Q: Which residue stands out at this site?

A: An isoleucine on a helix of the target, 6-carboxy-5,6,7,8-tetrahydropterin synthase from Planctomycetota. Side chains from two helices of the starting 65-residue minibinder gather around it.

Q: Here is the target sequence: MSVYEATVERSFRAGHALSLAGGGVEDPHEHTWYVTASFRSEGLQEPMGVVIDFIEADRALEAVAGGFDGTDLNASPAFAGVSPSAERVAERIAIELDRRLDAGGRLYCVTVTEAPGCRAAFYPARA

And here is the starting binder: MSYEEYLLEVLSDEELARFYELRIESAERMFRRARRRGDEELAREYRERLRYLRRQYRRVLRRMQ

In silico complex, binder last:
């Protein structure tokens, strides 16, 4: 079956530190997170003929990214008791997008780029 | 130029009216959903969004008269 895909992208700056295998924690560091949200559907929403309204999807992603911007992810309640890895950041963003946006199950994945060539993605179960 | 700014330049008033109608319908659904879930912060955000969208919609309708 053929599918359509639409994508919106935003970035934010936030710090994080991950737990090390030896039981320690790496030194905290801040960097830019690039976030992509992809939406998929076999059909298009008429009359605009779109998978998702880009304006609404972009606004929702901007709101989610804005909530992280300028923060220390280790101090965030969203990651209480866990290392705020790129995988967990992607998952949290997907949860927040589902809350904020009327996507009707069309959110296919959230991908975060932590550094050039280093990406993690979360695929919601209902995608 | 943003996607929204681009649309404001290229769409006819009839197309813009329908564009705002669809966005109002979506925002109303999200407002009701936020209220059902007890998400008061999101409900306030969508109430403000609806005020903005309805204002823009009325401006378009006035230009069409």

How is each swap judged?

A: Each trial is compared with the parent, the best design so far. All structures and shifts in binding are computed, and none has been checked by experiment.

Q: Is predicted binding gained or reduced with E45D, in the binder's third helix?

A: Gained, by a large margin, so this becomes the parent. Glu45 forms a salt bridge with target Arg100, while Asp45 pairs with target Arg59. The shorter side chain may hold the same charge in a better place between these arginines.

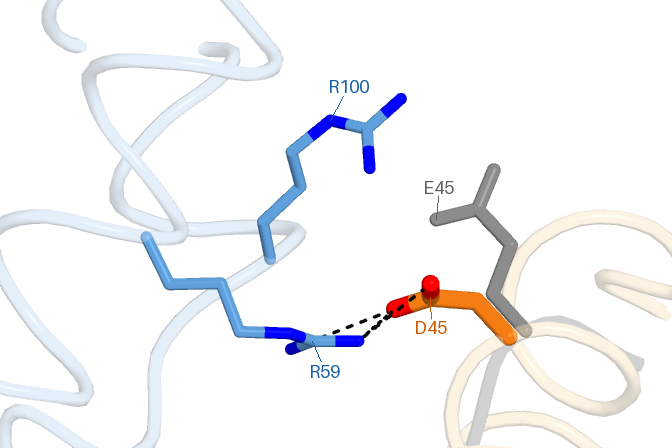
E45D with target Arg59 and Arg100, showing the old side chain in gray, the new one in orange and target residues in blue. In every panel, a dashed line is a polar contact in that particular model; the text counts only contacts that most of the models share.

Q: Is D45R favourable or unfavourable?

A: Strongly unfavourable in the prediction, so Asp45 stays. The variant cannot be placed reliably on the target, leaving its contacts unknown. A positive charge replacing the partner of target Arg59 would plausibly be repelled.

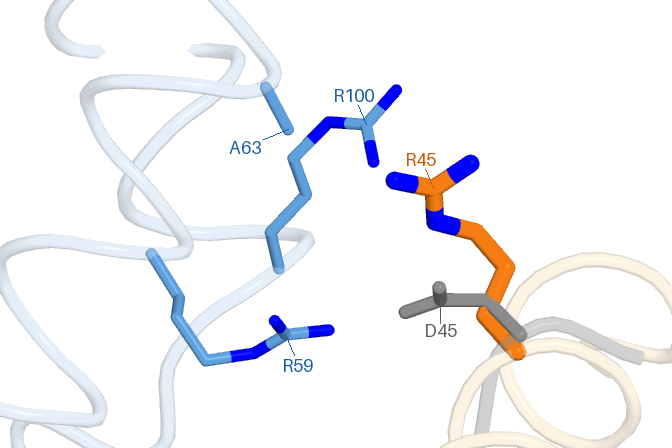
D45R with target Arg59, Ala63 and Arg100.

Q: Is F19V, in the second helix, an improvement or a regression?

A: A predicted improvement, and it is carried forward. Phe19 rests against target Met48 and Ile55, and Val19 against Pro47 and Met48. Binder Glu15 also reaches Pro47, while binder Leu11 leaves Met48 and binder Arg23 loses its packing against target Asp53. The smaller hydrophobe may let the helix settle against the target loop.

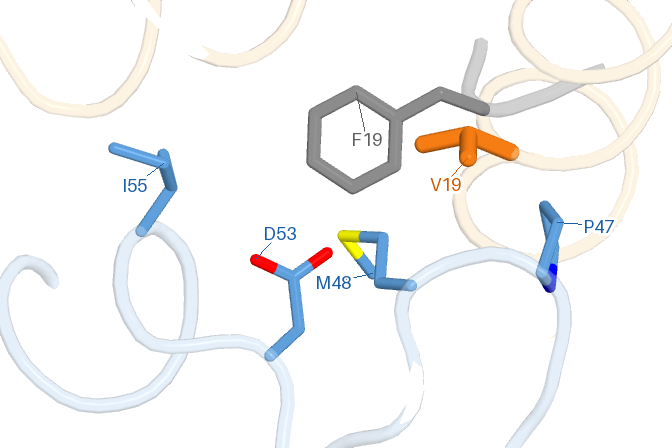
F19V with target Pro47, Met48, Asp53 and Ile55.

Q: Does R49V, in the third helix, help or hurt?

A: It hurts modelled binding and is dropped. Arg49 forms a salt bridge with target Glu56 and lies against target Arg59 despite their like charges. Valine still touches Arg59, but that bridge disappears, as does the one from binder Asp45 to Arg59. These losses probably outweigh any relief from repulsion.

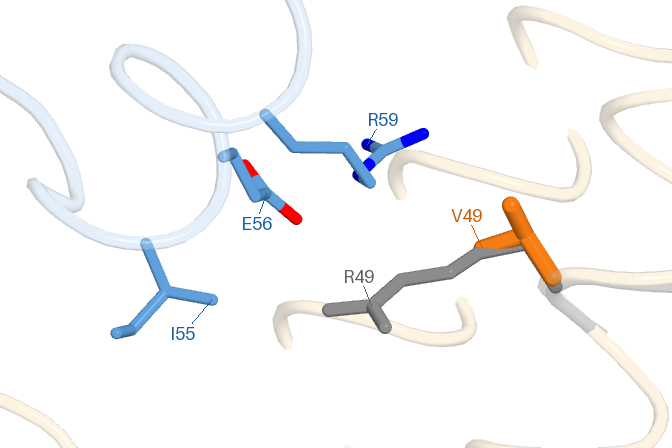
R49V with target Ile55, Glu56 and Arg59.

Q: Is R23N, in the second helix, enhancing, neutral or detrimental?

A: Highly detrimental to computed affinity, so the parent stands. Arg23 pairs with target Asp53 and leans on Ile55, and asparagine keeps only the Ile55 contact. Packing around target Pro47 and Met48 also shifts, but the missing salt bridge is the likely cost.

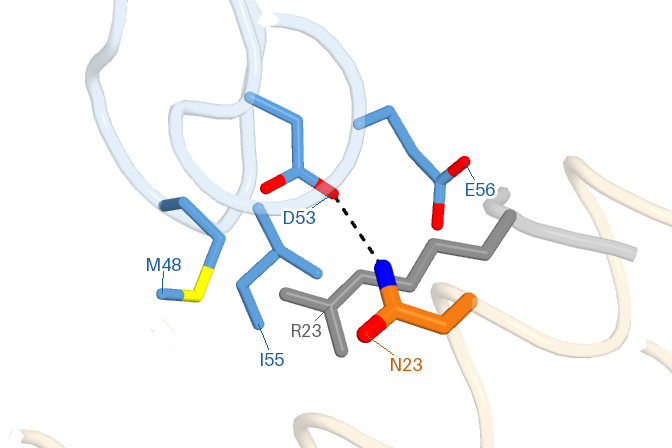
R23N with target Met48, Asp53, Ile55 and Glu56.

Q: Weaker or stronger: the binder with R49W?

A: Stronger, by prediction, making it the new parent. Tryptophan gives up the salt bridge to target Glu56 but spans target Ile55 and Arg59, and binder Asp45 adds a backbone hydrogen bond with Arg59. The broad ring seems to cover both side chains without bringing a competing positive charge.

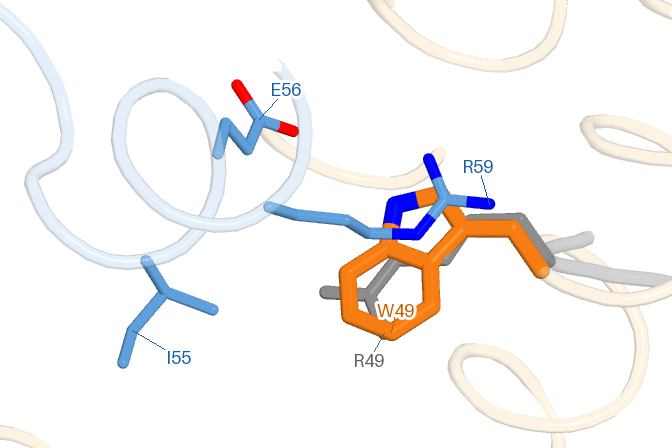
R49W with target Ile55, Glu56 and Arg59.

Q: Is binding gained or reduced with S26H, in the second helix?

A: Neither; predicted binding is about unchanged, and Ser26 stays. Serine hydrogen-bonds to target Asp102, whereas histidine bonds to its backbone and rests against it. One polar contact appears to replace another of similar worth.

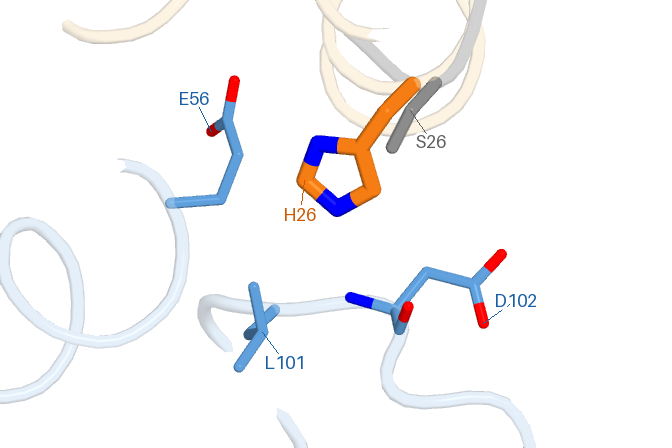
S26H with target Glu56, Leu101 and Asp102.

Q: Is L42I, in the third helix, favourable or unfavourable?

A: Neither; it looks neutral in the model, and the parent keeps Leu42. Both isomers lie against target Arg99 and Arg100, presumably using their nonpolar stems. Binder Asp45, which in this parent also bridges to Arg100, loses that link at no evident cost.

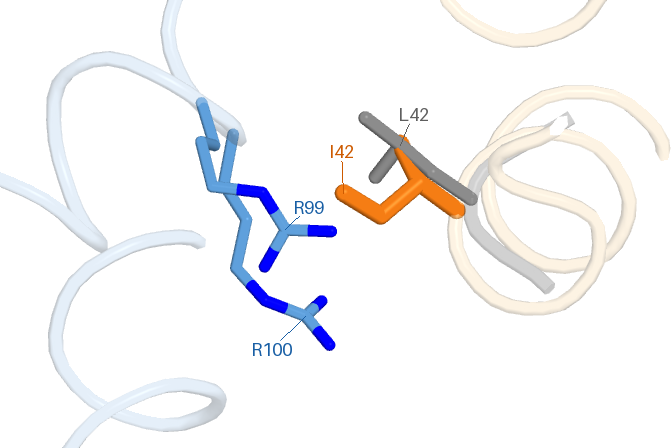
L42I with target Arg99 and Arg100.

Q: Is R23G an improvement or a regression over the parent?

A: A large predicted regression, so it is discarded. Glycine loses both the bridge to target Asp53 and the packing against Ile55, and only grazes Glu56. Its flexibility may also loosen the second helix.

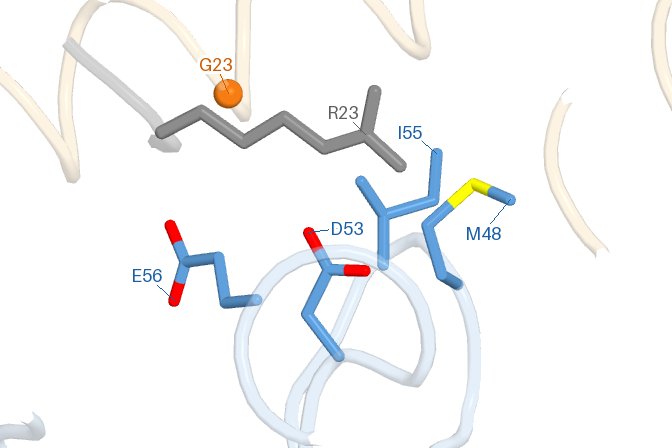
R23G with target Met48, Asp53, Ile55 and Glu56.

Q: Does M30Y, further along that helix, help or hurt?

A: It hurts badly in the prediction, and Met30 remains. Methionine nestles against target Arg100, Leu101 and Asp102. Tyrosine keeps the latter two and bonds to the Asp102 backbone, but leaves Arg100, while binder Ser26 and Arg29 lose their polar links to Asp102. The rigid ring probably disturbs a patch that flexible methionine fits.

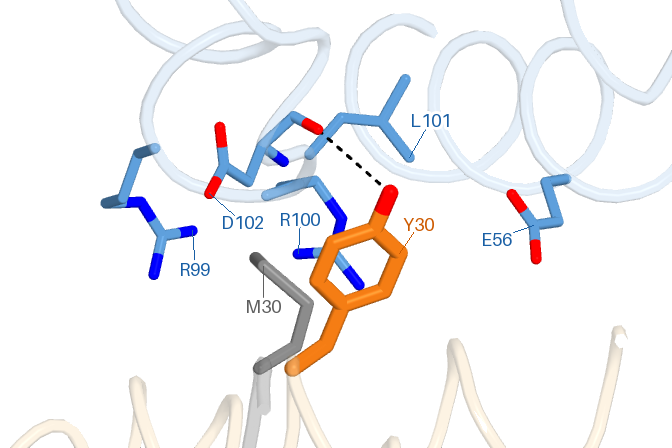
M30Y with target Glu56, Arg99, Arg100, Leu101 and Asp102.

Q: How would you classify E15S, early in the second helix?

A: Very detrimental to expected affinity, and it is not kept. Glu15 lies against target Pro47, which serine hardly reaches, and binder Ser26 switches its hydrogen bond from target Asp102 to Glu56. Side-chain length may matter for covering the proline.

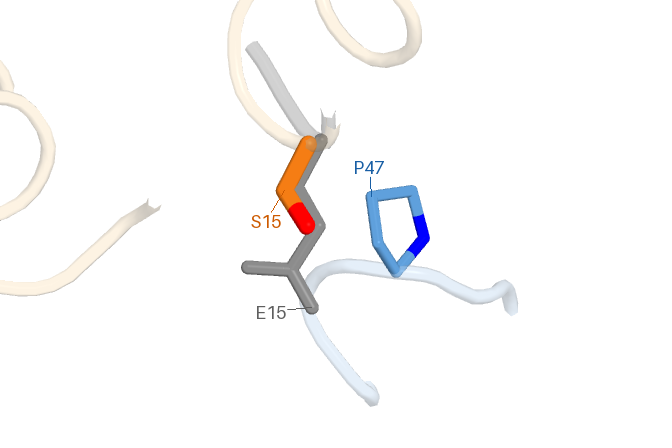
E15S with target Pro47.

Q: Weaker or stronger with W49Y?

A: Weaker, as modelled, so Trp49 stays. Tyrosine keeps touching target Arg59 and hydrogen-bonds to Glu56, but lets go of Ile55. The backbone hydrogen bond between binder Asp45 and Arg59 also goes. The new polar contact apparently cannot replace tryptophan's wider coverage.

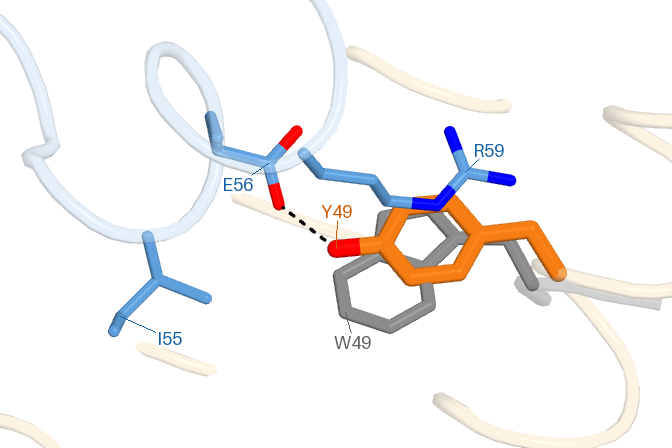
W49Y with target Ile55, Glu56 and Arg59.

Q: Is binding gained or reduced with E4I, in the first helix?

A: Sharply reduced in the prediction, leaving the parent unchanged. Glu4 only brushes target Ile55, whereas isoleucine sits against it. The contacts do not explain this loss.

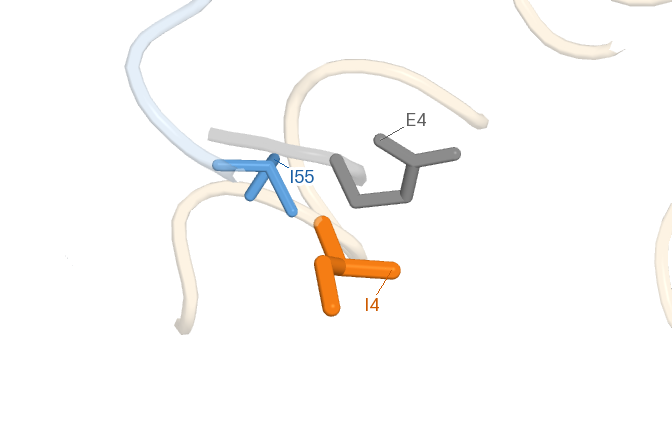
E4I with target Ile55.

Q: Is E4Q favourable or unfavourable?

A: Unfavourable for computed binding, so Glu4 is retained. Glutamine skims target Ile55 just as glutamate does, and binder Ser26 loses its hydrogen bond to target Asp102. Both swaps here remove a negative charge, which may matter even without a direct partner.

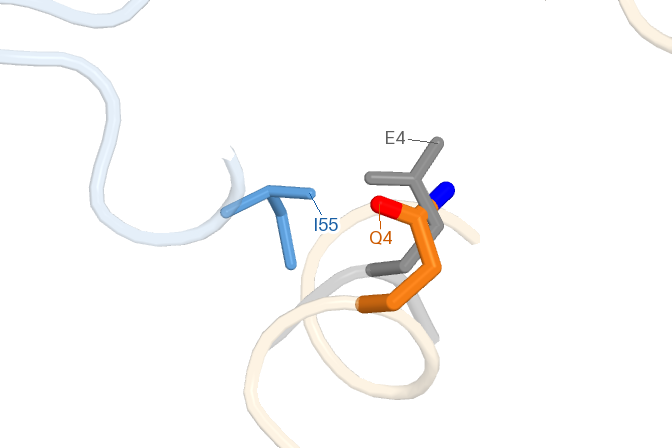
E4Q with target Ile55.

Q: Is L22F, in the second helix, an improvement or a regression?

A: A predicted regression, and it is set aside. Leu22 has only glancing contact with target Glu46 and Pro47. Phenylalanine presses against Pro47, but binder Glu15 and Val19 lose that proline, and binder Leu7 loses target Met48. The ring seems to crowd out its neighbours.

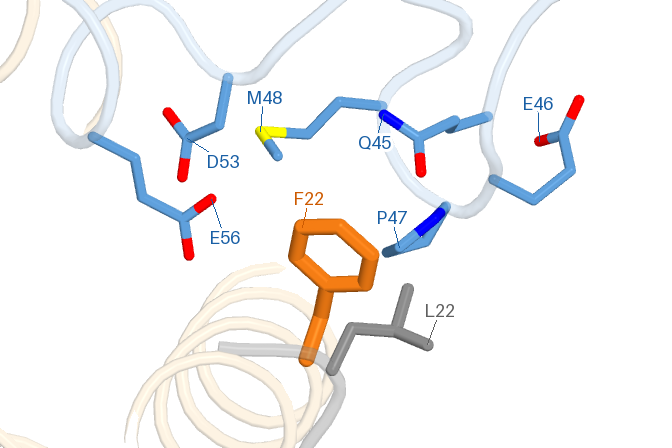
L22F with target Gln45, Glu46, Pro47, Met48, Asp53 and Glu56.

Q: Does R23H help or hurt?

A: It hurts predicted binding greatly, so Arg23 stays. Histidine touches target Asp53 and Ile55, but offers Asp53 a hydrogen bond in place of a salt bridge, and binder Glu15 and Arg18 slip off target Pro47. Together with asparagine and glycine, this suggests the position needs arginine's charge and reach.

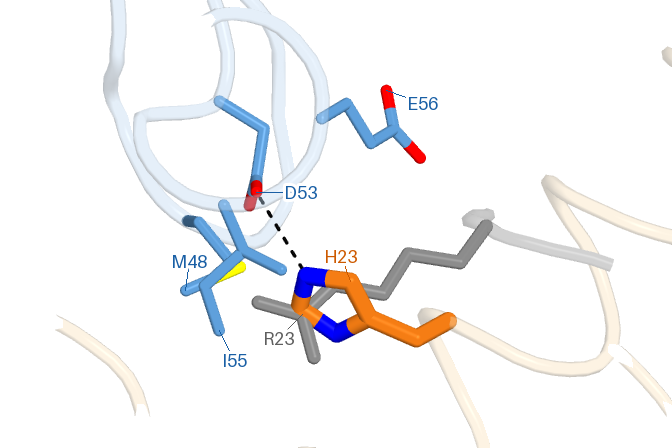
R23H with target Met48, Asp53, Ile55 and Glu56.

Q: Which design comes out best overall?

A: The one carrying E45D, F19V and R49W. It is predicted to bind far better than the start, and its interface is modelled with confidence.

Its sequence is: MSYEEYLLEVLSDEELARVYELRIESAERMFRRARRRGDEELARDYREWLRYLRRQYRRVLRRMQ

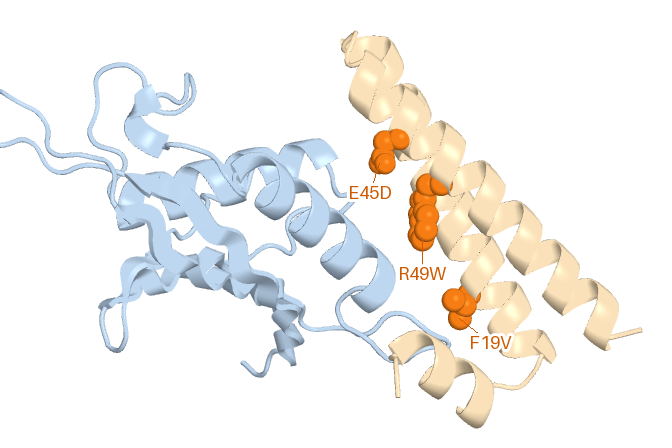
The whole final complex, with the target pale blue, the binder pale orange and the side chains changed by E45D, F19V and R49W as orange spheres.

Q: So what does this target want from a binder?

A: The predictions favor surrounding target Ile55 with binder Tyr3, Arg23 and a broad aromatic, Trp49. They favor well-placed charges beside that patch: long, positive Arg23 for target Asp53, and short, negative Asp45 for target Arg59 and Arg100.

At the target's Pro47 and Met48 loop, they prefer a compact hydrophobe at binder position 19, with room for Leu7, Glu15 and Arg18 to make contact. Along target Asp98 to Asp102, they favor flexible binder Met30, with Ser26 and Arg29 holding Asp102, and accept leucine or isoleucine at position 42. Binder Arg33, Asp39 and Tyr46 add polar contacts there, though no swap tests them.

They argue against a positive charge at binder position 45, bulky rings at 19, 22 or 30, valine or tyrosine at 49, shortening Arg23 or Glu15, and neutralizing Glu4. An added contact is not enough to improve predicted binding, especially when neighbouring contacts are lost with it.